Designing a minibinder against the aspartate carbamoyltransferase regulatory chain

The binder covers a surface made of an exposed strand, a neighboring helix, the loop between them and the first few residues of the target chain. The target is the regulatory chain of aspartate carbamoyltransferase from Archaeoglobus fulgidus, and the binder has 64 residues.

Target sequence: MRELVVSKIKEGTVIDHINAGKALLVLKILKIQPGTDLTVSMAMNVPSSKMGKKDIVKVEGMFIRDEELNKIALISPNATINLIRDYEIERKFKVSPPEVVEGVLKCPNHACISNAEREPITPKFYIKTEEMRATARCHYCGRKIENLDNYIS

Starting binder: MNLDDLTGEEMFDLMPDVALSMIDYIPSQGDTGTMEAELTYRQETYRISVEYDRGAKFINIKRI

Predicted starting complex, target first:
């Protein structure tokens, strides 16, 4: 078994225990600065004693922000974040799925006041977290989202 | 386009089709192999390496 993604990096973020198949969505959520010496490594559909199969994303030279953490928690509630400095894990923690999010999800109901063309109200959703996934309900119109992947904004 | 807000999906949307097909390739259970490509993004050159090993896939994107 190759250990490509777990190789030491000088500094950056390693996101482990991503639901298998969601590494590219995690990468989509991350903010990449222009002109950075950014190195991205991904391991997809690899064995995990914890999950059976998992994905891993490693981004050298970038430290994940709170906004990104909230989005990742919605699509992979068991994800583990490793912050690396000087080739050492400085901080390791599990994502904490929020109970309420604002400005993170887009409501699928086109008639919702949060989707108004003029002065849209910031979306607000109540989150229900299960072992492997999260679902959401809109505060304003009550619309439920069973799979959040396509509604992260 | 706001460069400070570029996501990984936006990065992939700017890649040549051949690079995207490398990343999306789904190997069979018995397959092993490697693929490489280069892409230019905002005047930087990146090497994409994909290594697959019997259902697992390891991708590295690095500036060269």
């Amino acid at each position: 078994m190759r250990e490509l993604v777990v190789s030491k990096i000088k500094e950056g973020t390693v996101i482990d225990h991503i639901n298998a198949g969601k590494a590219l969505l995690v990468l989509k959520i991350l903010k990449i600065q222009p002109g950075t010496d950014l190195t991205v490594s991904m391991a997809m559909n690899v064995p995990s004693s914890k999950m059976g199969k998992k994905d891993i994303v490693k981004v050298e030279g970038m430290f994940i922000r709170d906004e990104e953490l909230n989005k990742i928690a919605l699509i992979s509630p068991n994800a583990t974040i490793n912050l690396i400095r000087d080739y050492e894990i400085e901080r390791k923690f599990k994502v904490s799925p929020p109970e309420v999010v604002e400005g993170v999800l887009k409501c699928p109901n086109h008639a919702c006041i949060s989707n108004a063309e003029r002065e849209p109200i910031t979306p607000k959703f109540y989150i229900k977290t299960e072992e492997m996934r999260a679902t959401a309900r809109c505060h304003y119109c009550g619309r439920k989202i069973e799979n959040l992947d396509n509604y992260i904004s | 386009m706001n460069l400070d807000d570029l996501t990984g999906e936006e990065m992939f949307d700017l890649m040549p089709d051949v690079a995207l097909s490398m990343i999306d390739y789904i190997p069979s259970q018995g397959d092993t192999g490697t693929m490489e490509a280069e892409l230019t993004y905002r005047q930087e050159t990146y090497r994409i390496s994909v290594e697959y090993d019997r259902g697992a896939k390891f991708i590295n994107i690095k500036r060269i």

At the start, the binder's third strand pairs with the target strand: binder Lys57, Ile59 and Ile61 form backbone hydrogen bonds with target Met44, Met42 and Val40, respectively. The binder's first helix lies against target Leu24 and Leu27, and binder Glu51 forms a salt bridge with target Arg2.

Every structure and binding outcome here comes from computation, not measurement. Each trial makes substitutions in the working design, meaning the best binder so far.

Trial 1. What happens to binding if we go with Lys57Ile and Asn60His? Result: Predicted binding is roughly unchanged, and neither substitution is kept. Both sit in the binder's third strand. Ile57 retains the backbone bond to target Met44 but loses lysine's packing against it, while His60 takes over asparagine's hydrogen bond to target Ser41. The binder shifts, moving its Phe12 from target Leu24 and Leu27 to Ile32 and Pro34, in what appears to be an even trade.

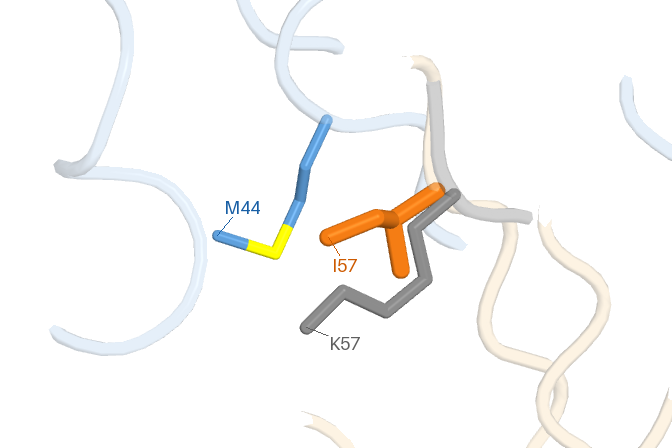
Lys57Ile beside target Met44, with the old side chain gray, the new one orange and the target blue. Here and below, any dashes link polar atoms that lie close in one sampled model; the description keeps to bonds found in a majority of the models.

Trial 2. Is Thr7Asp with Lys57Phe an upgrade? Result: Yes, a large predicted upgrade, and both enter the working design. In a binder loop, Thr7 only grazes target Leu30, and Asp7 has no lasting partner. Phe57, like lysine, bonds to the backbone of target Met44 and rests against that residue, and an aromatic ring may suit methionine better. The binder also settles differently: its Glu9 gains a salt bridge to target Lys31 and its Pro16 meets target Leu27, while its Leu6 loses a backbone bond to target Ile32. The gain cannot be assigned to either substitution alone.

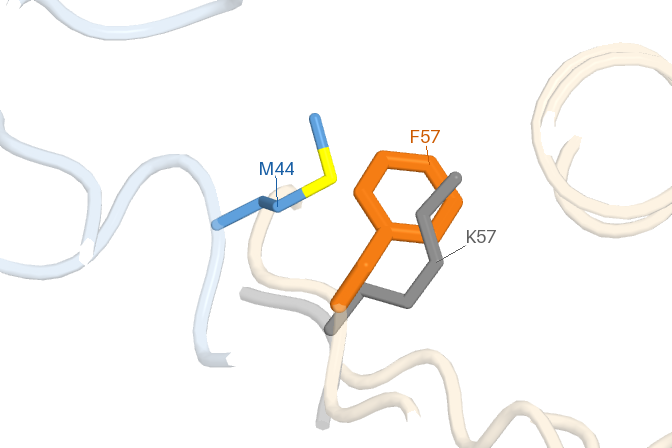
Lys57Phe beside target Met44.

Trial 3. What's the binding verdict on Ala19Gly with Glu51Arg? Result: Unfavorable, with far weaker predicted binding, so both are dropped. Beforehand, binder Ala19 touches target Leu24, and Glu51, in the binder's second strand, lies against target Met1 and forms the salt bridge with Arg2. The variant cannot be placed reliably, so its contacts are unknown. Arginine may repel target Arg2, and flexible glycine may loosen the binder's helix.

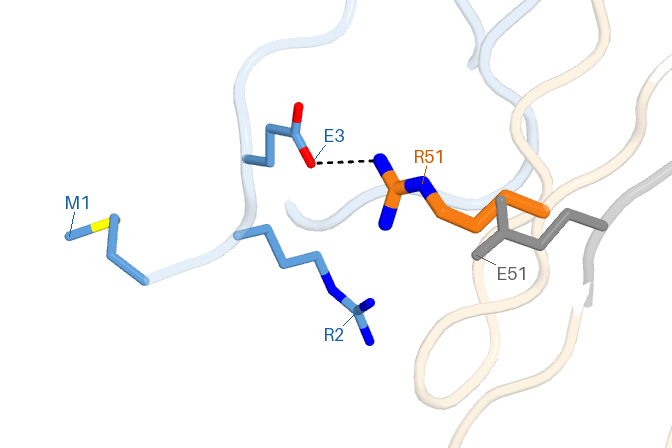
Glu51Arg with target Met1, Arg2 and Glu3.

Trial 4. What happens to binding if we go with Leu20Val? Result: Predicted binding gets weaker, and Leu20 stays. Leucine reaches from the binder's helix to target Leu24, whereas the shorter valine hardly meets it. Target Lys31 also swaps its salt bridge from binder Glu9 to Asp4, and target Lys28 loses its bridge to binder Asp17. Reduced hydrophobic contact is a likely cause, perhaps along with valine's poorer fit in helices.

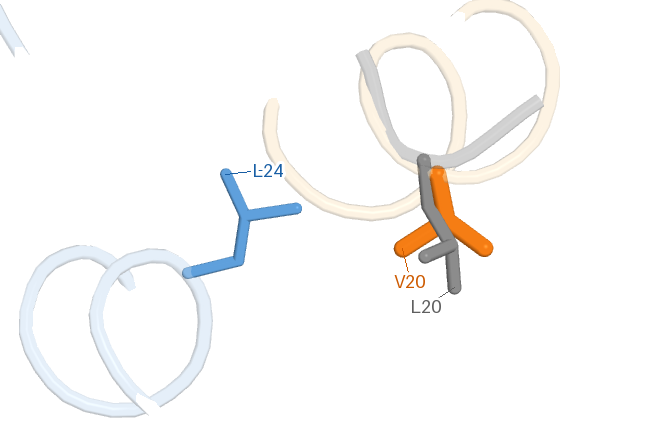
Leu20Val beside target Leu24.

Trial 5. Is Phe57Val with Ile61Glu an upgrade? Result: No, a large predicted downgrade, and neither is kept. In the working design, these positions pair with the backbone of target Met44 and Val40. The variant yields no trustworthy arrangement to compare. Glu61 would probably bring a charge into nonpolar surroundings, and Val57 offers less surface to target Met44. Either or both could be responsible.

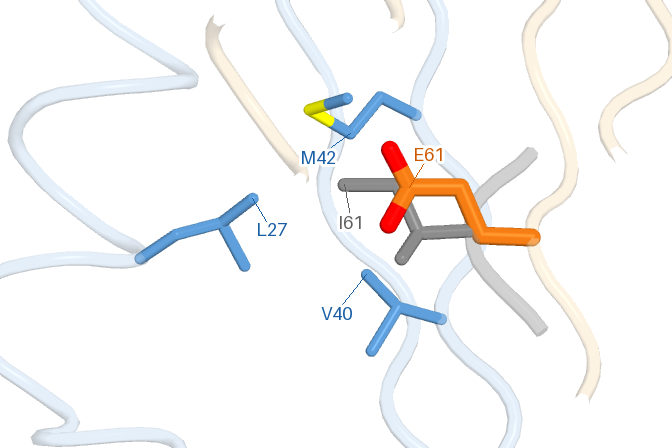
Ile61Glu with target Leu27, Val40 and Met42.

Trial 6. What's the binding verdict on Pro16Leu with Phe58Tyr? Result: Favorable, with stronger predicted binding, and both are carried forward. Binder Leu16 lies against target Leu27 and Lys28 as proline did, but it can donate a backbone hydrogen bond, which may steady the helix. Binder Tyr58 preserves the ring's contacts with target Arg2, Ala43 and Val46 and adds a hydrogen bond to Arg2. Elsewhere, binder Phe12 reaches target Val40, and binder Glu9 trades its salt bridge for packing against target Lys31 and Gln33. This trial does not separate the two substitutions.

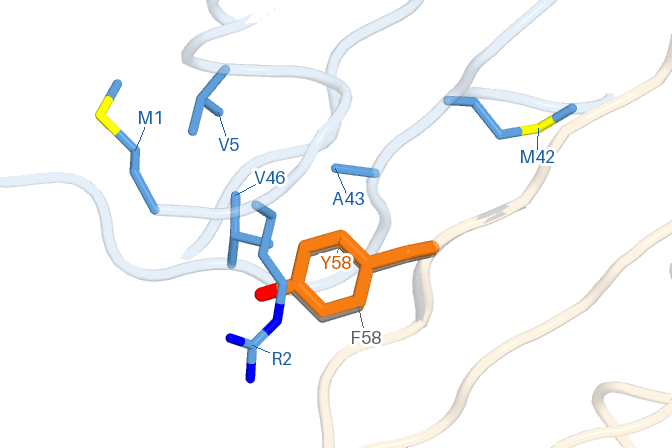
Phe58Tyr with nearby target residues, including Arg2, Ala43 and Val46.

Trial 7. What happens to binding if we go with Glu9Asn and Asp53Glu? Result: Very little in the prediction, so the working design stands. Binder Asn9 stays against target Lys31 and exchanges contact with Gln33 for a hydrogen bond to the Ile32 backbone. In the binder's second strand, Glu53 loses the salt bridge that aspartate makes with target Arg2, despite carrying the same charge. The gain and loss may cancel, or both may be minor.

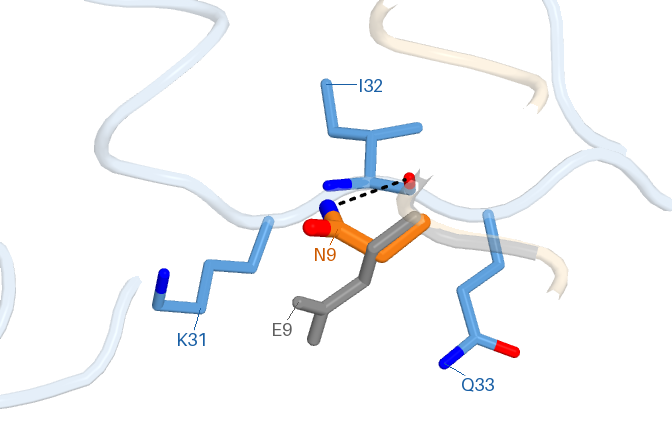
Glu9Asn with target Lys31, Ile32 and Gln33.

Trial 8. Is Asn60His alone an upgrade? Result: No, it is predicted to be more of a sidegrade, and Asn60 stays. Both side chains hydrogen-bond to target Ser41, so this part of the binder's strand seems to accept either polar group.

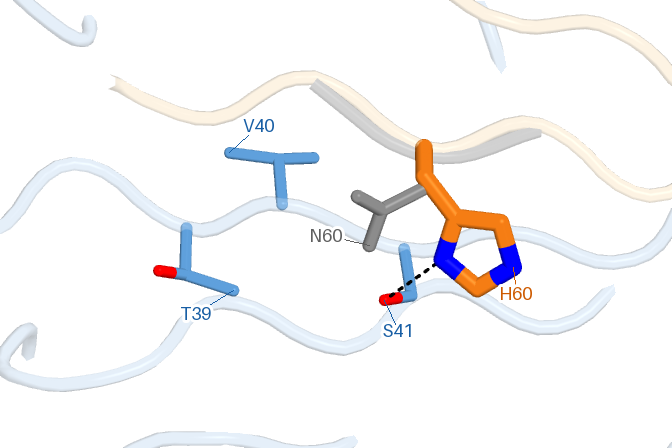
Asn60His with target Thr39, Val40 and Ser41.

Trial 9. What's the binding verdict on Arg63His? Result: Mildly favorable, with slightly stronger predicted binding, and His63 joins the working design. At the end of the binder's third strand, histidine keeps the backbone bond to target Leu38 and still touches target Thr36, but lacks arginine's hydrogen bond to the Thr36 backbone. Binder Tyr46 gains contact with target Gly35, while binder Asn60 loses its bond to target Ser41. These changes do not clearly explain the small gain.

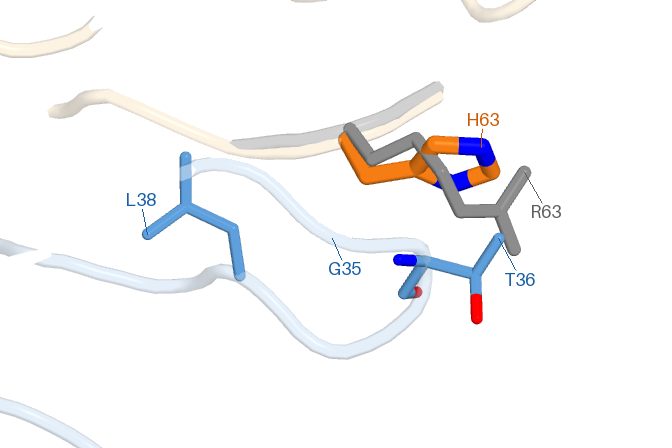
Arg63His with target Gly35, Thr36 and Leu38.

Trial 10. What happens to binding if we go with Glu9Tyr and Tyr46Thr? Result: Computed binding stays about level, and neither is adopted. Binder Tyr9 meets target Lys31 and Gln33 as glutamate does. In the binder's second strand, Tyr46 covers target Pro34, Gly35 and Leu38 and bonds to the Gly35 backbone, whereas the smaller threonine only brushes Leu38. Binder Glu51 loses its salt bridge too. Renewed hydrogen bonds from binder Tyr58 and Asn60 to target Arg2 and Ser41 may compensate.

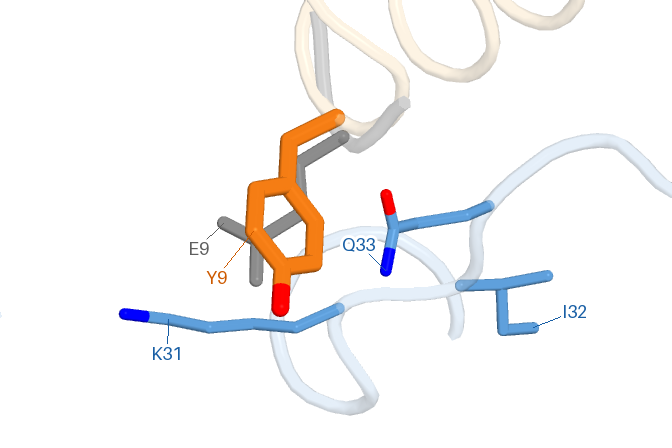
Glu9Tyr with target Lys31, Ile32 and Gln33.

Trial 11. Is Glu9Leu an upgrade? Result: No, a predicted sidegrade, and Glu9 remains. Leucine sits against target Lys31 and Gln33 just as glutamate does. Since a nonpolar side chain serves about equally well, a negative charge seems unnecessary at this point on the working design's helix.

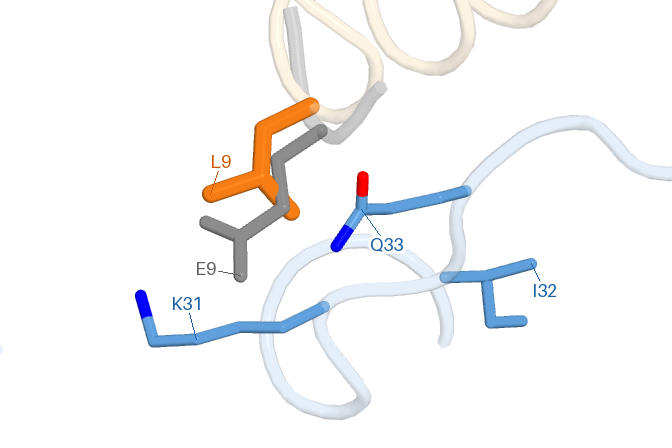
Glu9Leu with target Lys31, Ile32 and Gln33.

Trial 12. What's the binding verdict on Ala19Gly with Asn60His? Result: Unfavorable, with weaker predicted binding, so both are dropped. Binder position 19 now has no persistent target contact as either alanine or glycine. Binder His60 touches target Leu4 and bonds to Ser41, both of which asparagine only skims, while binder Tyr58 loses contact with target Val46. Because Asn60His alone is neutral in trial 8, on a nearly identical binder, glycine is the likelier cause, perhaps by destabilizing the helix.

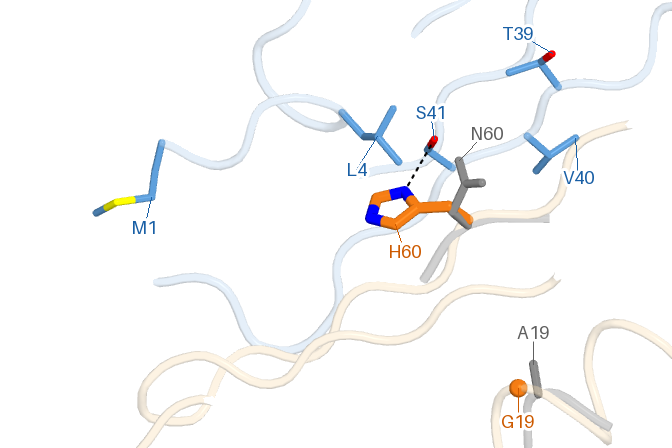
Asn60His and Ala19Gly with target Met1, Leu4, Thr39, Val40 and Ser41.

Trial 13. What happens to binding if we go with Phe12Ile and Asp13Gln? Result: No real change is predicted, and neither is kept. From the binder's helix, Phe12 reaches target Ile32, Leu38 and Val40. Ile12 retains Ile32 but otherwise turns to Gln33 and Pro34 in the target loop, apparently an adequate exchange. Binder position 13 makes only glancing contact with target Lys28 in either form.

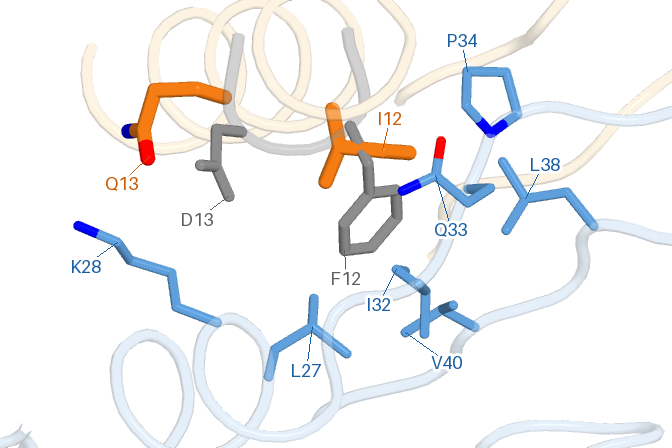
Phe12Ile and Asp13Gln with target residues including Lys28, Ile32, Pro34, Leu38 and Val40.

Trial 14. Is Tyr58Phe with His63Arg an upgrade? Result: No, a sidegrade in the prediction, so Tyr58 and His63 stay. Binder Phe58 keeps the contacts with target Arg2, Ala43 and Val46 and adds Leu4, while binder Arg63 restores the bond to the backbone of target Thr36. Undoing both earlier substitutions makes little difference. This suggests that the tyrosine hydroxyl is dispensable and hints, without proof, that Pro16Leu matters more in trial 6.

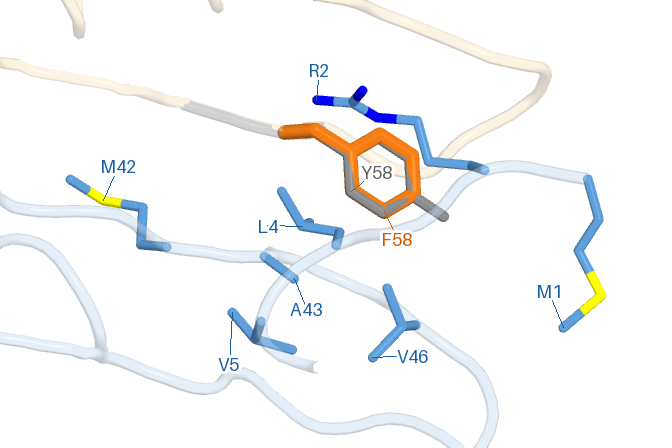
Tyr58Phe with target residues including Arg2, Leu4, Ala43 and Val46.

The best design overall is the working design from trial 9. It carries Thr7Asp, Pro16Leu, Lys57Phe, Phe58Tyr and Arg63His. Its interface is modelled with confidence, and it is predicted to bind far better than the start.

Final binder: MNLDDLDGEEMFDLMLDVALSMIDYIPSQGDTGTMEAELTYRQETYRISVEYDRGAFYINIKHI

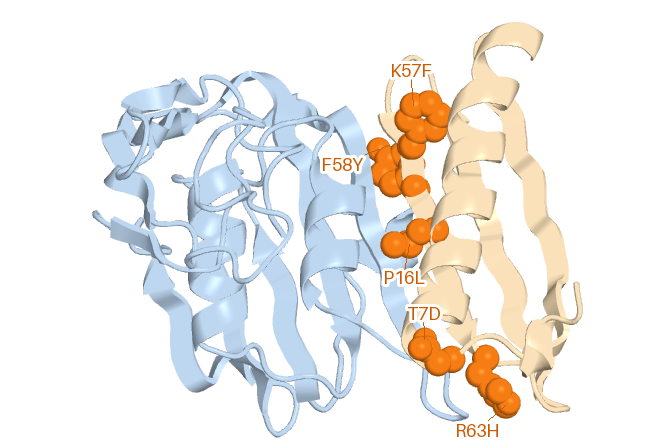
The final complex, with the target pale blue, the binder pale orange and side chains that differ from the start as orange spheres.

The predictions favor a binder whose positions 57, 59, 61 and 63 pair, backbone to backbone, with target Met44, Met42, Val40 and Leu38. The best version of this strand has phenylalanine at 57, isoleucine at 59 and 61 and, by a slight margin, histidine at 63. Either aromatic ring tried at binder position 58 covers target Arg2, Ala43 and Val46.

On the binder's helix, they favor hydrophobic side chains with enough reach: leucine at 20 for target Leu24, leucine at 16 for target Leu27 and Lys28, and phenylalanine or isoleucine at 12 for target Ile32. An acidic residue at binder position 51 complements target Arg2. Binder position 9 tolerates varied chemistry, and 60 accepts asparagine or histidine.

The predictions argue against shortening binder Leu20 to valine. With less certainty, because the substitutions come in pairs, they also argue against glycine at 19, a positive charge at 51, and valine at 57 together with a negative charge at 61.